Client: The target is a glyoxalase/bleomycin resistance protein/dioxygenase from Anaerococcus, possibly just one domain of it: MAVGLAFTDGKCLEALHYYCNVFGLKEPEKVIRYSDFEEFNHPKEIKDRIYNSYLDIYDNRIYLYDVTNDKLINKGNNVRIVIETTSDNLYRAYMNFRKDSTVTMEPQKVNKRIFTTLIDKYDISWQFIAEITE

The starting minibinder is: HHKDDDDDDDEDDKKFFKKLDKEMKKEAKELLKGVSKKKLKEVEKEISDTIKDLYGIKKKDKKLSRDTIRDLVRFVVRKLAKEAQ

Where do they meet?

Consultant: The structures and every effect on binding here are computed, not measured. The site combines a helical face of the target (D88, Y91, R92, Y94, M95, R98) with a stretch running from loop into strand (E106, P107, Q108, K109). The binder meets it with its second and third helices and the loop between them. Residues numbered 88 or higher are the target's, and lower numbers are the binder's.

Client: The first step is D61E+L64F+D67S+L72A. D61 grazes E106, L64 rests on P107, D67 brushes K109, and L72 lies against Y91, Y94 and M95. What happens?

Consultant: Predicted binding is essentially unchanged, so the starting design stays. A72 loses Y94 and E61 has no steady contact, but F64 reaches E106 as well as P107, and S67 hydrogen-bonds to K109. Gains and losses may cancel.

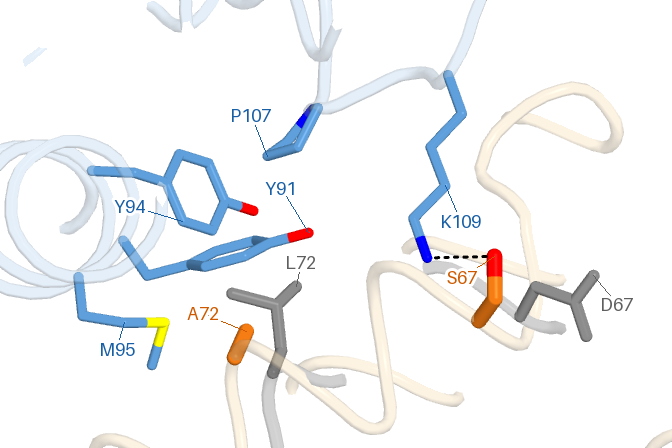
L72A and D67S near Y91, Y94, M95, P107 and K109, with old side chains gray, new ones orange and target residues blue. Dashes in these pictures mark polar contacts in a single prediction; the discussion ignores those that don't recur across predictions.

Client: What about L64H+L72Q, replacing the leucines on P107 and on Y91, Y94 and M95?

Consultant: This is expected to be a much weaker binder, with no reliable placement on the target. Both edits put polar groups against largely nonpolar surfaces, where shedding water is probably costly.

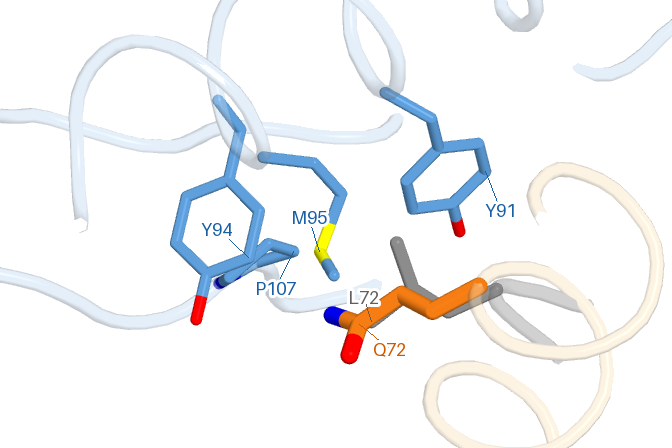
L72Q with Y91, Y94, M95 and P107.

Client: Next is I57V+L64K+D67E+F75I. I57 touches E106, L64 touches P107, D67 skims K109, and F75 covers D88, Y91 and R92.

Consultant: Predicted binding is sharply reduced, and the binder finds no dependable position. A lysine may suit the proline ring poorly, but any of these edits could contribute.

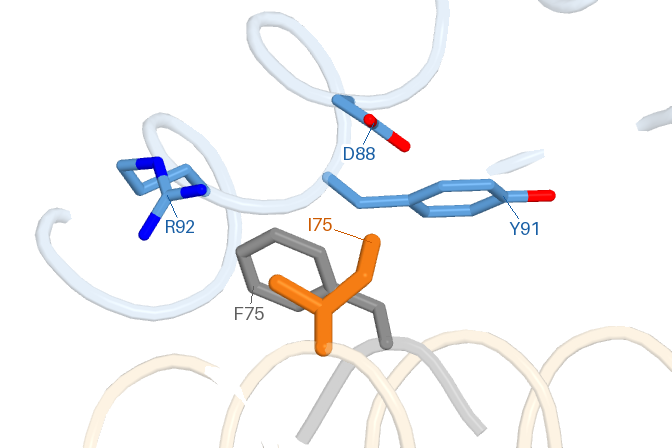
F75I with D88, Y91 and R92.

Client: And D61F+T68V? D61 only skirts E106, while T68 sits on P107.

Consultant: The pair is predicted to be harmful. F61 lies against E106 and V68 against P107 and K109, while the binder's K63 loses Q108. The loop may have shifted, though the contacts give no clear explanation.

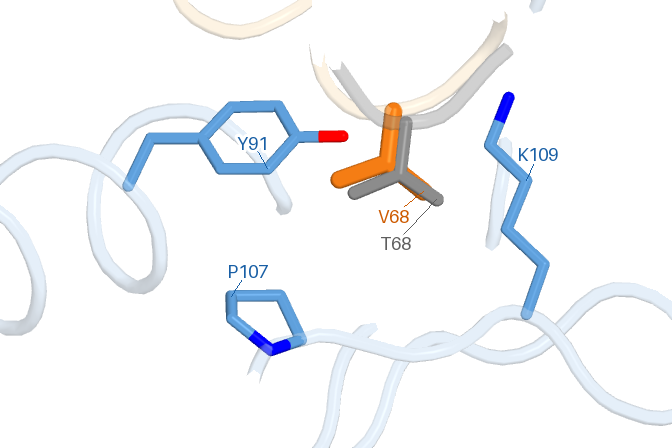
T68V with Y91, P107 and K109.

Client: How does D67Y+T68E fare, with D67 at the edge of K109 and T68 on P107?

Consultant: Predicted binding drops steeply, leaving no trustworthy complex. Glutamate brings a charge to the proline and close to the acidic E106, which may be unfavorable. The bulky tyrosine could also matter.

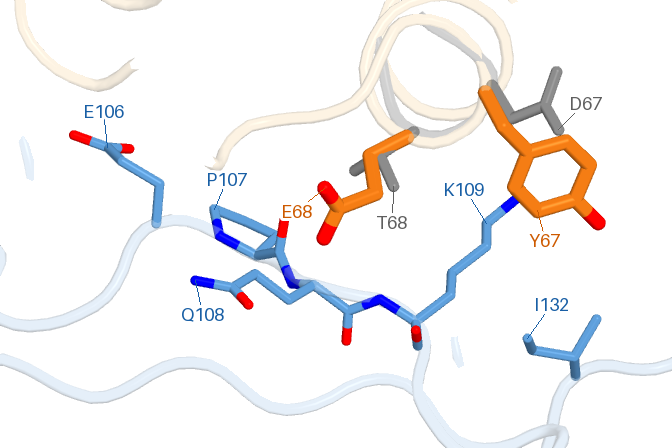
T68E and D67Y laid onto the earlier design's pose, with E106, P107, Q108 and K109.

Client: Then D61E+D71Q+L72R+F75L. D61 grazes E106, and D71 touches Y91 and forms a salt bridge with K109. L72 meets Y91, Y94 and M95, and F75 meets D88, Y91 and R92.

Consultant: These are predicted to be very harmful, and the docking becomes uncertain. Arginine on the aromatic and methionine patch is a plausible cause, though it is not tested alone.

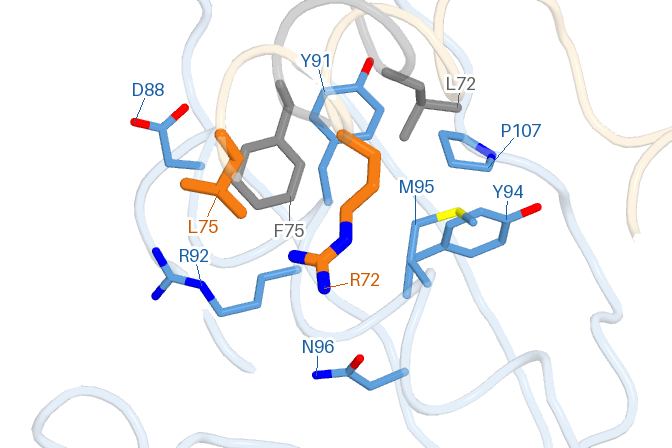
F75L and L72R with D88, Y91, R92, Y94 and M95.

Client: What of K63S+D71E+L72G+F75Y? K63 leans on Q108, D71 pairs with K109, and L72 and F75 share Y91.

Consultant: Again a far weaker binder is expected, without a settled orientation. Glycine removes the side chain at 72 and tends to destabilize helices, which may add to the effects of the other edits.

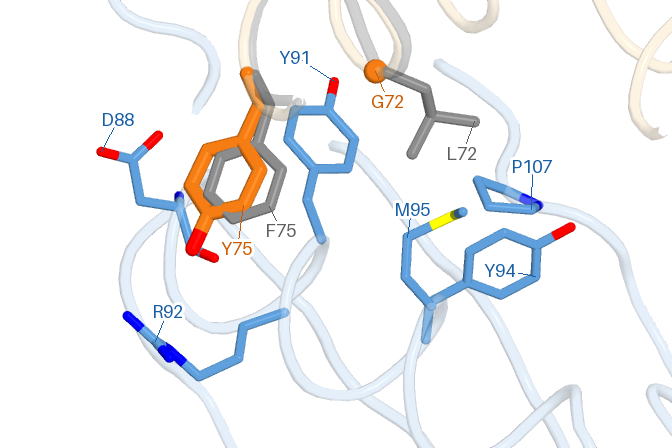
F75Y and L72G laid onto the earlier design's pose, with D88, Y91, R92, Y94 and M95.

Client: Consider T68I+D71V. T68 touches P107, and D71 has Y91 and its salt bridge to K109.

Consultant: Together they are predicted to be harmless but no real help, so the starting design remains the best design so far. I68 spreads across P107, Q108 and K109. V71 keeps Y91 without the salt bridge, and F75 loses D88 and Y91. Wider packing at 68 may offset those losses.

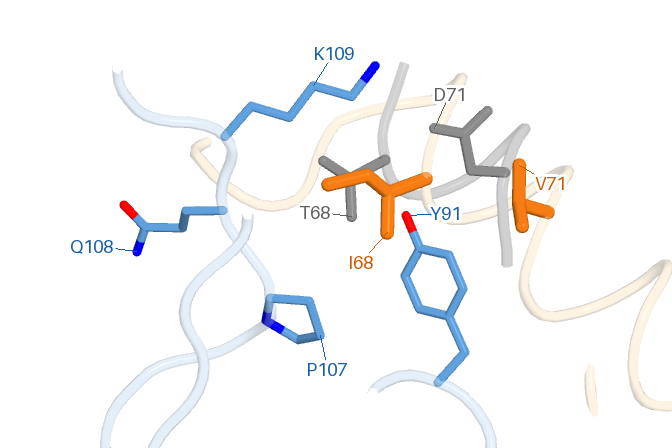
T68I and D71V with Y91, P107, Q108 and K109.

Client: And I57H+L64Y+T68W+L72Y? I57 touches E106, L64 and T68 flank P107, and L72 faces Y91, Y94 and M95.

Consultant: Predicted binding is greatly reduced, and no convincing arrangement emerges. So many rings at once probably crowd the interface.

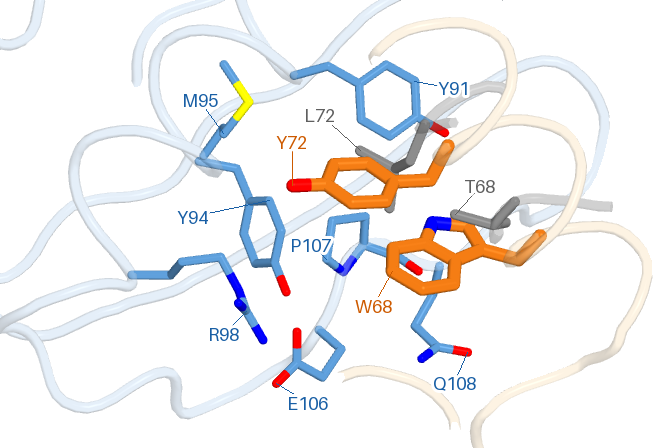
L72Y and T68W with Y91, Y94, M95, P107 and Q108.

Client: What about just L64Y+L72Y, at the leucines facing P107 and the patch around Y94?

Consultant: That too is expected to be a much weaker binder with no secure placement, so the tyrosines suffice for the damage. Phenylalanine at 64 is tolerated alongside alanine at 72, which hints at too much bulk at 72 or a poorly placed hydroxyl.

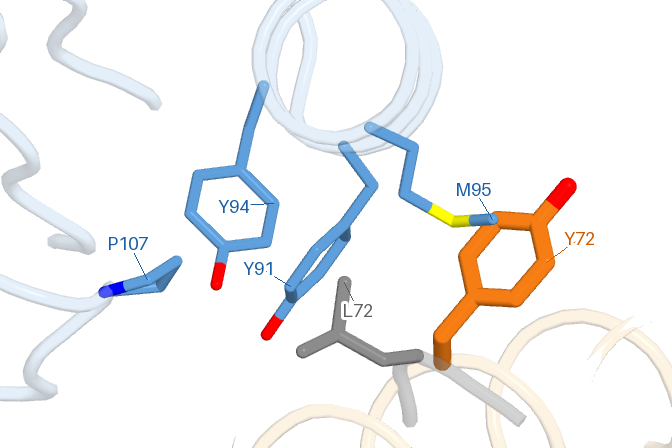
L72Y with Y91, Y94, M95 and P107.

Client: Now T50N+K79D. T50 brushes M95, and K79 has no lasting contact with the target.

Consultant: Predicted binding is improved, and this becomes the best design so far. N50 still only brushes M95, while D79 forms a salt bridge with R92. Swapping a positive charge for a negative one near that arginine is the likelier reason, although the edits come together.

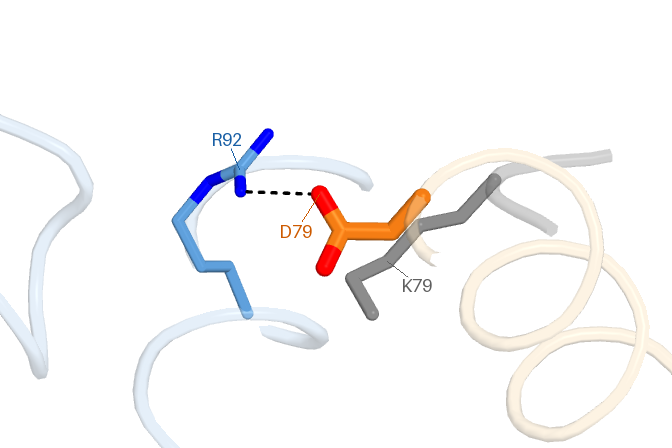
K79D with R92.

Client: From there, D53W+L54I+K63L+V76F? D53 grazes R98, L54 grazes Y94 and M95, K63 touches Q108, and V76 touches M95.

Consultant: The set is predicted to be severely harmful, and the binder has no reliable position. Large rings may not fit beside M95 and R98, and tryptophan removes an acid near that arginine.

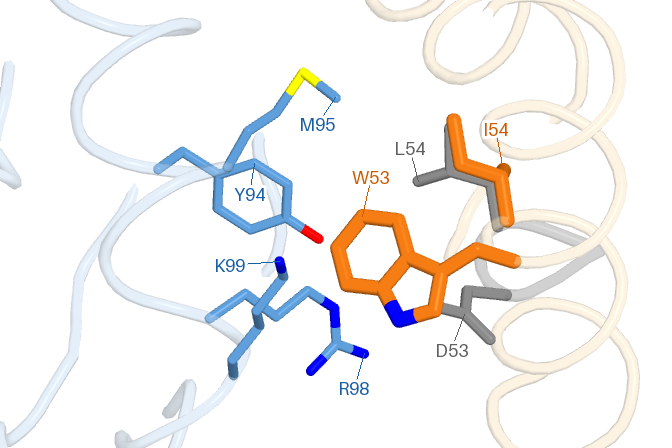
D53W and L54I with Y94, M95, R98 and K99.

Client: Next, K3D+K26A+D61H+D71K. K3 and K26 make no steady target contact. D61 now lies against E106, and D71 touches Y91 and pairs with K109.

Consultant: This is expected to be a stronger binder, and it becomes the best design so far. D3 and A26 stay off the interface. H61 keeps E106, possibly easing repulsion between acids. K71 keeps Y91 and hydrogen-bonds to the backbone of E134, despite lying near the like-charged K109. Elsewhere, R98 loses I57 but gains a hydrogen bond from N50 and a salt bridge with D53. No edit can take sole credit, but the K109 salt bridge appears dispensable.

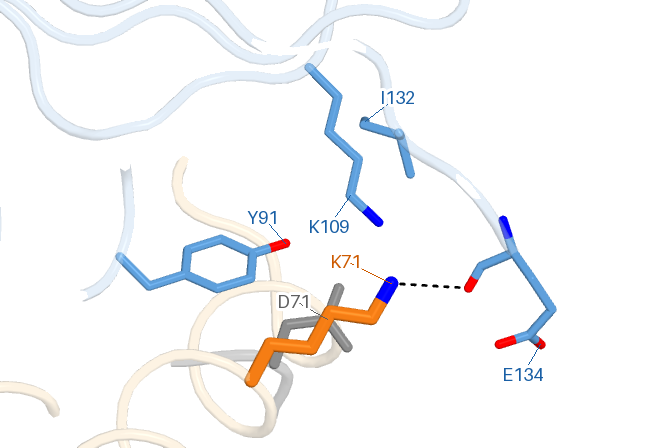
D71K with Y91, K109, I132 and E134.

Client: What about D53N+L54F? D53 lies along R98 in that salt bridge, and L54 lightly touches Y94 and M95.

Consultant: Predicted binding is heavily reduced. F54 makes fuller contact with Y94 and M95, but N53 hardly reaches R98, N50 loses its hydrogen bond, and F75 loses M95. The extra packing apparently cannot make up for releasing R98.

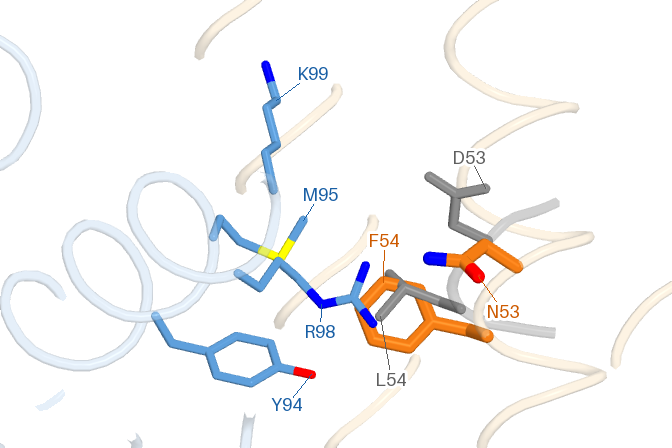
L54F and D53N with Y94, M95, R98 and K99.

Client: And T68I+F75V? At this point T68 only skims P107, K109 and I114, and F75 rests on R92 and M95.

Consultant: The pair is predicted to be helpful and is carried forward. I68 settles against P107 and Q108, V75 meets D88, Y91 and R92, and D79 now also lies against R92. The smaller valine may let the helix seat more closely. T68I brings no net gain when paired with D71V, so its context may matter.

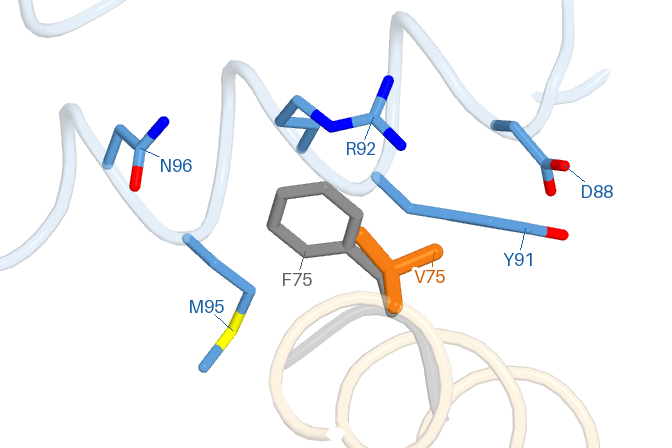
F75V with D88, Y91, R92 and M95.

Client: Then L72I+V75Y. L72 contacts Y91, Y94 and M95, and V75 contacts D88, Y91 and R92.

Consultant: A far weaker binder is expected. Both new residues keep those partners, and Y75 even hydrogen-bonds to R92. However, N50 loses its bond to R98, and D53 and D79 lose their packing against the arginines. The larger ring or the branched isoleucine may shift the binder.

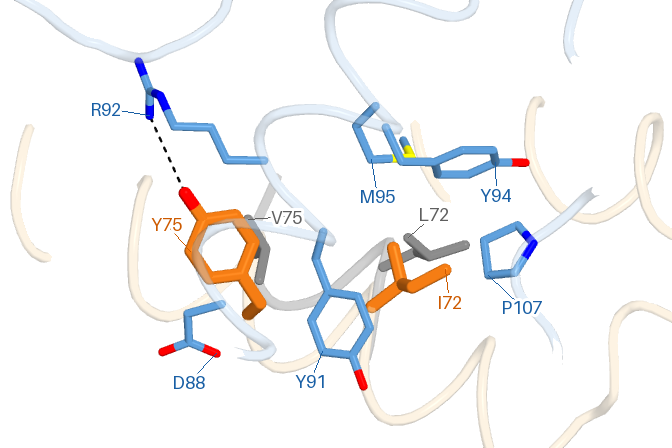
L72I and V75Y with D88, Y91, R92, Y94 and M95.

Client: How about L64I+L72R, with L64 on P107 and L72 on Y91, Y94 and M95?

Consultant: Predicted binding falls a long way, and the complex is no longer well defined. Leucine to isoleucine is the milder change, so the charge at 72 is the main suspect.

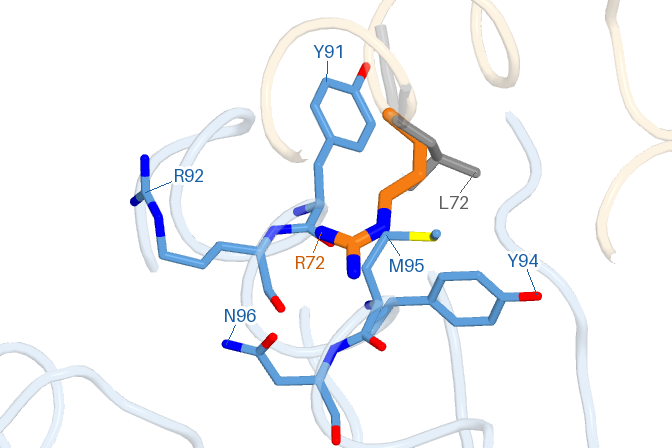
L72R laid onto the earlier design's pose, with Y91, R92, Y94 and M95.

Client: And K19E+N50T+I68Q+L72K? K19 has no steady target contact, and N50 touches M95 and bonds to R98. I68 covers P107 and Q108, and L72 sits on Y91, Y94 and M95.

Consultant: These are predicted to be strongly harmful, with no credible docking. Two hydrophobic contacts turn polar or charged and the amide that bonds to R98 goes, so there are several likely causes.

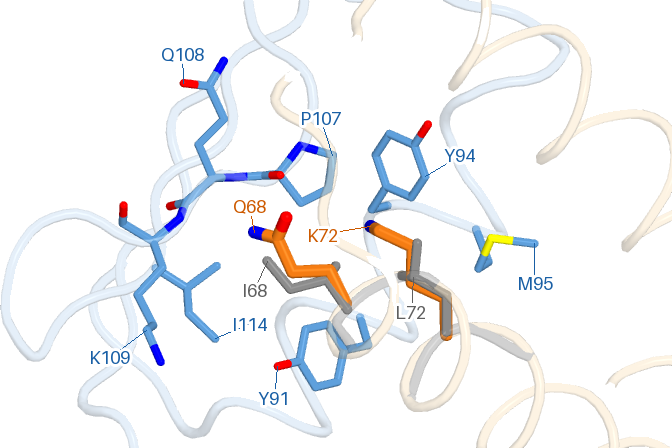
L72K and I68Q laid onto the earlier design's pose, with Y91, Y94, M95, P107 and Q108.

Client: What about L54A+K63E? L54 now rests against M95, and K63 against Q108.

Consultant: Predicted binding is reduced. E63 touches E106 and Q108, and H61 and L64 gain contacts with E106. But A54 no longer holds the target, N50 loses M95 and R98, and D53 loses its packing against R98. Shortening residue 54 may loosen the second helix, and an acid beside E106 may also cost something.

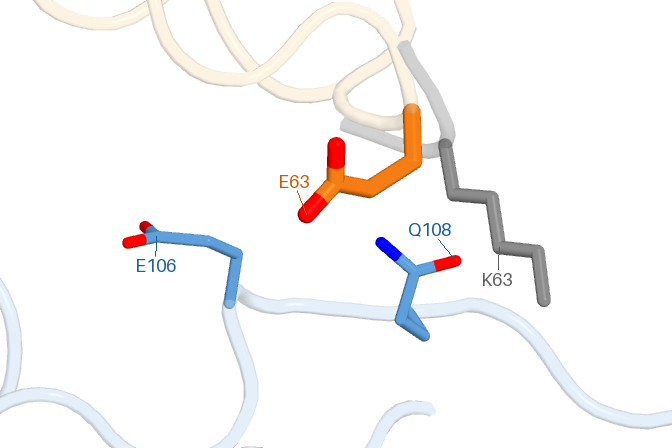
K63E with E106 and Q108.

Client: Which design comes out best overall?

Consultant: The one carrying K3D+K26A+T50N+D61H+T68I+D71K+F75V+K79D. It is expected to be a much stronger binder than the start, and its interface is modelled with confidence. Its sequence is: HHDDDDDDDDEDDKKFFKKLDKEMKAEAKELLKGVSKKKLKEVEKEISDNIKDLYGIKKKHKKLSRDIIRKLVRVVVRDLAKEAQ

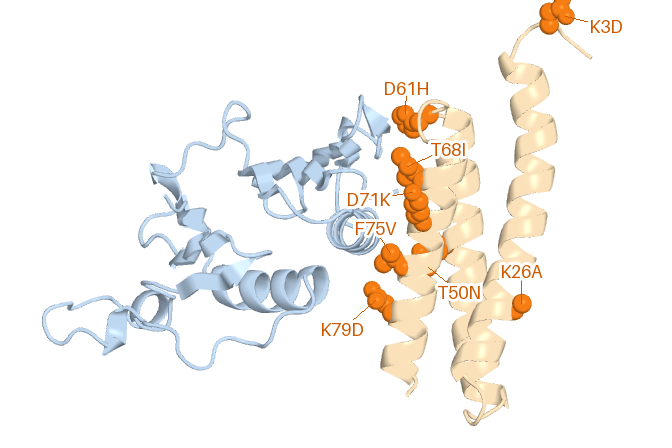
The whole final complex, with the target pale blue, the binder pale orange and the side chains that differ from the start as orange spheres.

Client: So what does this target want from a binder?

Consultant: The predictions favor a center of moderately sized hydrophobic side chains: L72 on Y91, Y94 and M95, L54 and V76 on M95, and a compact V75 beside D88, Y91 and R92. Along E106 to Q108, they favor L64 and I68 over the proline, supported by I57, H61 and K63. At the rim, they favor acids facing the target's arginines, D79 for R92 and D53 for R98, with N50 adding a hydrogen bond. Position 71 touches Y91 but need not be acidic.

They disfavor polar, charged or aromatic replacements at 72, charges placed against P107, tyrosine at 75, and changes that loosen the hold on R98. Since the edits always come in groups, these preferences are inferences from the overall pattern.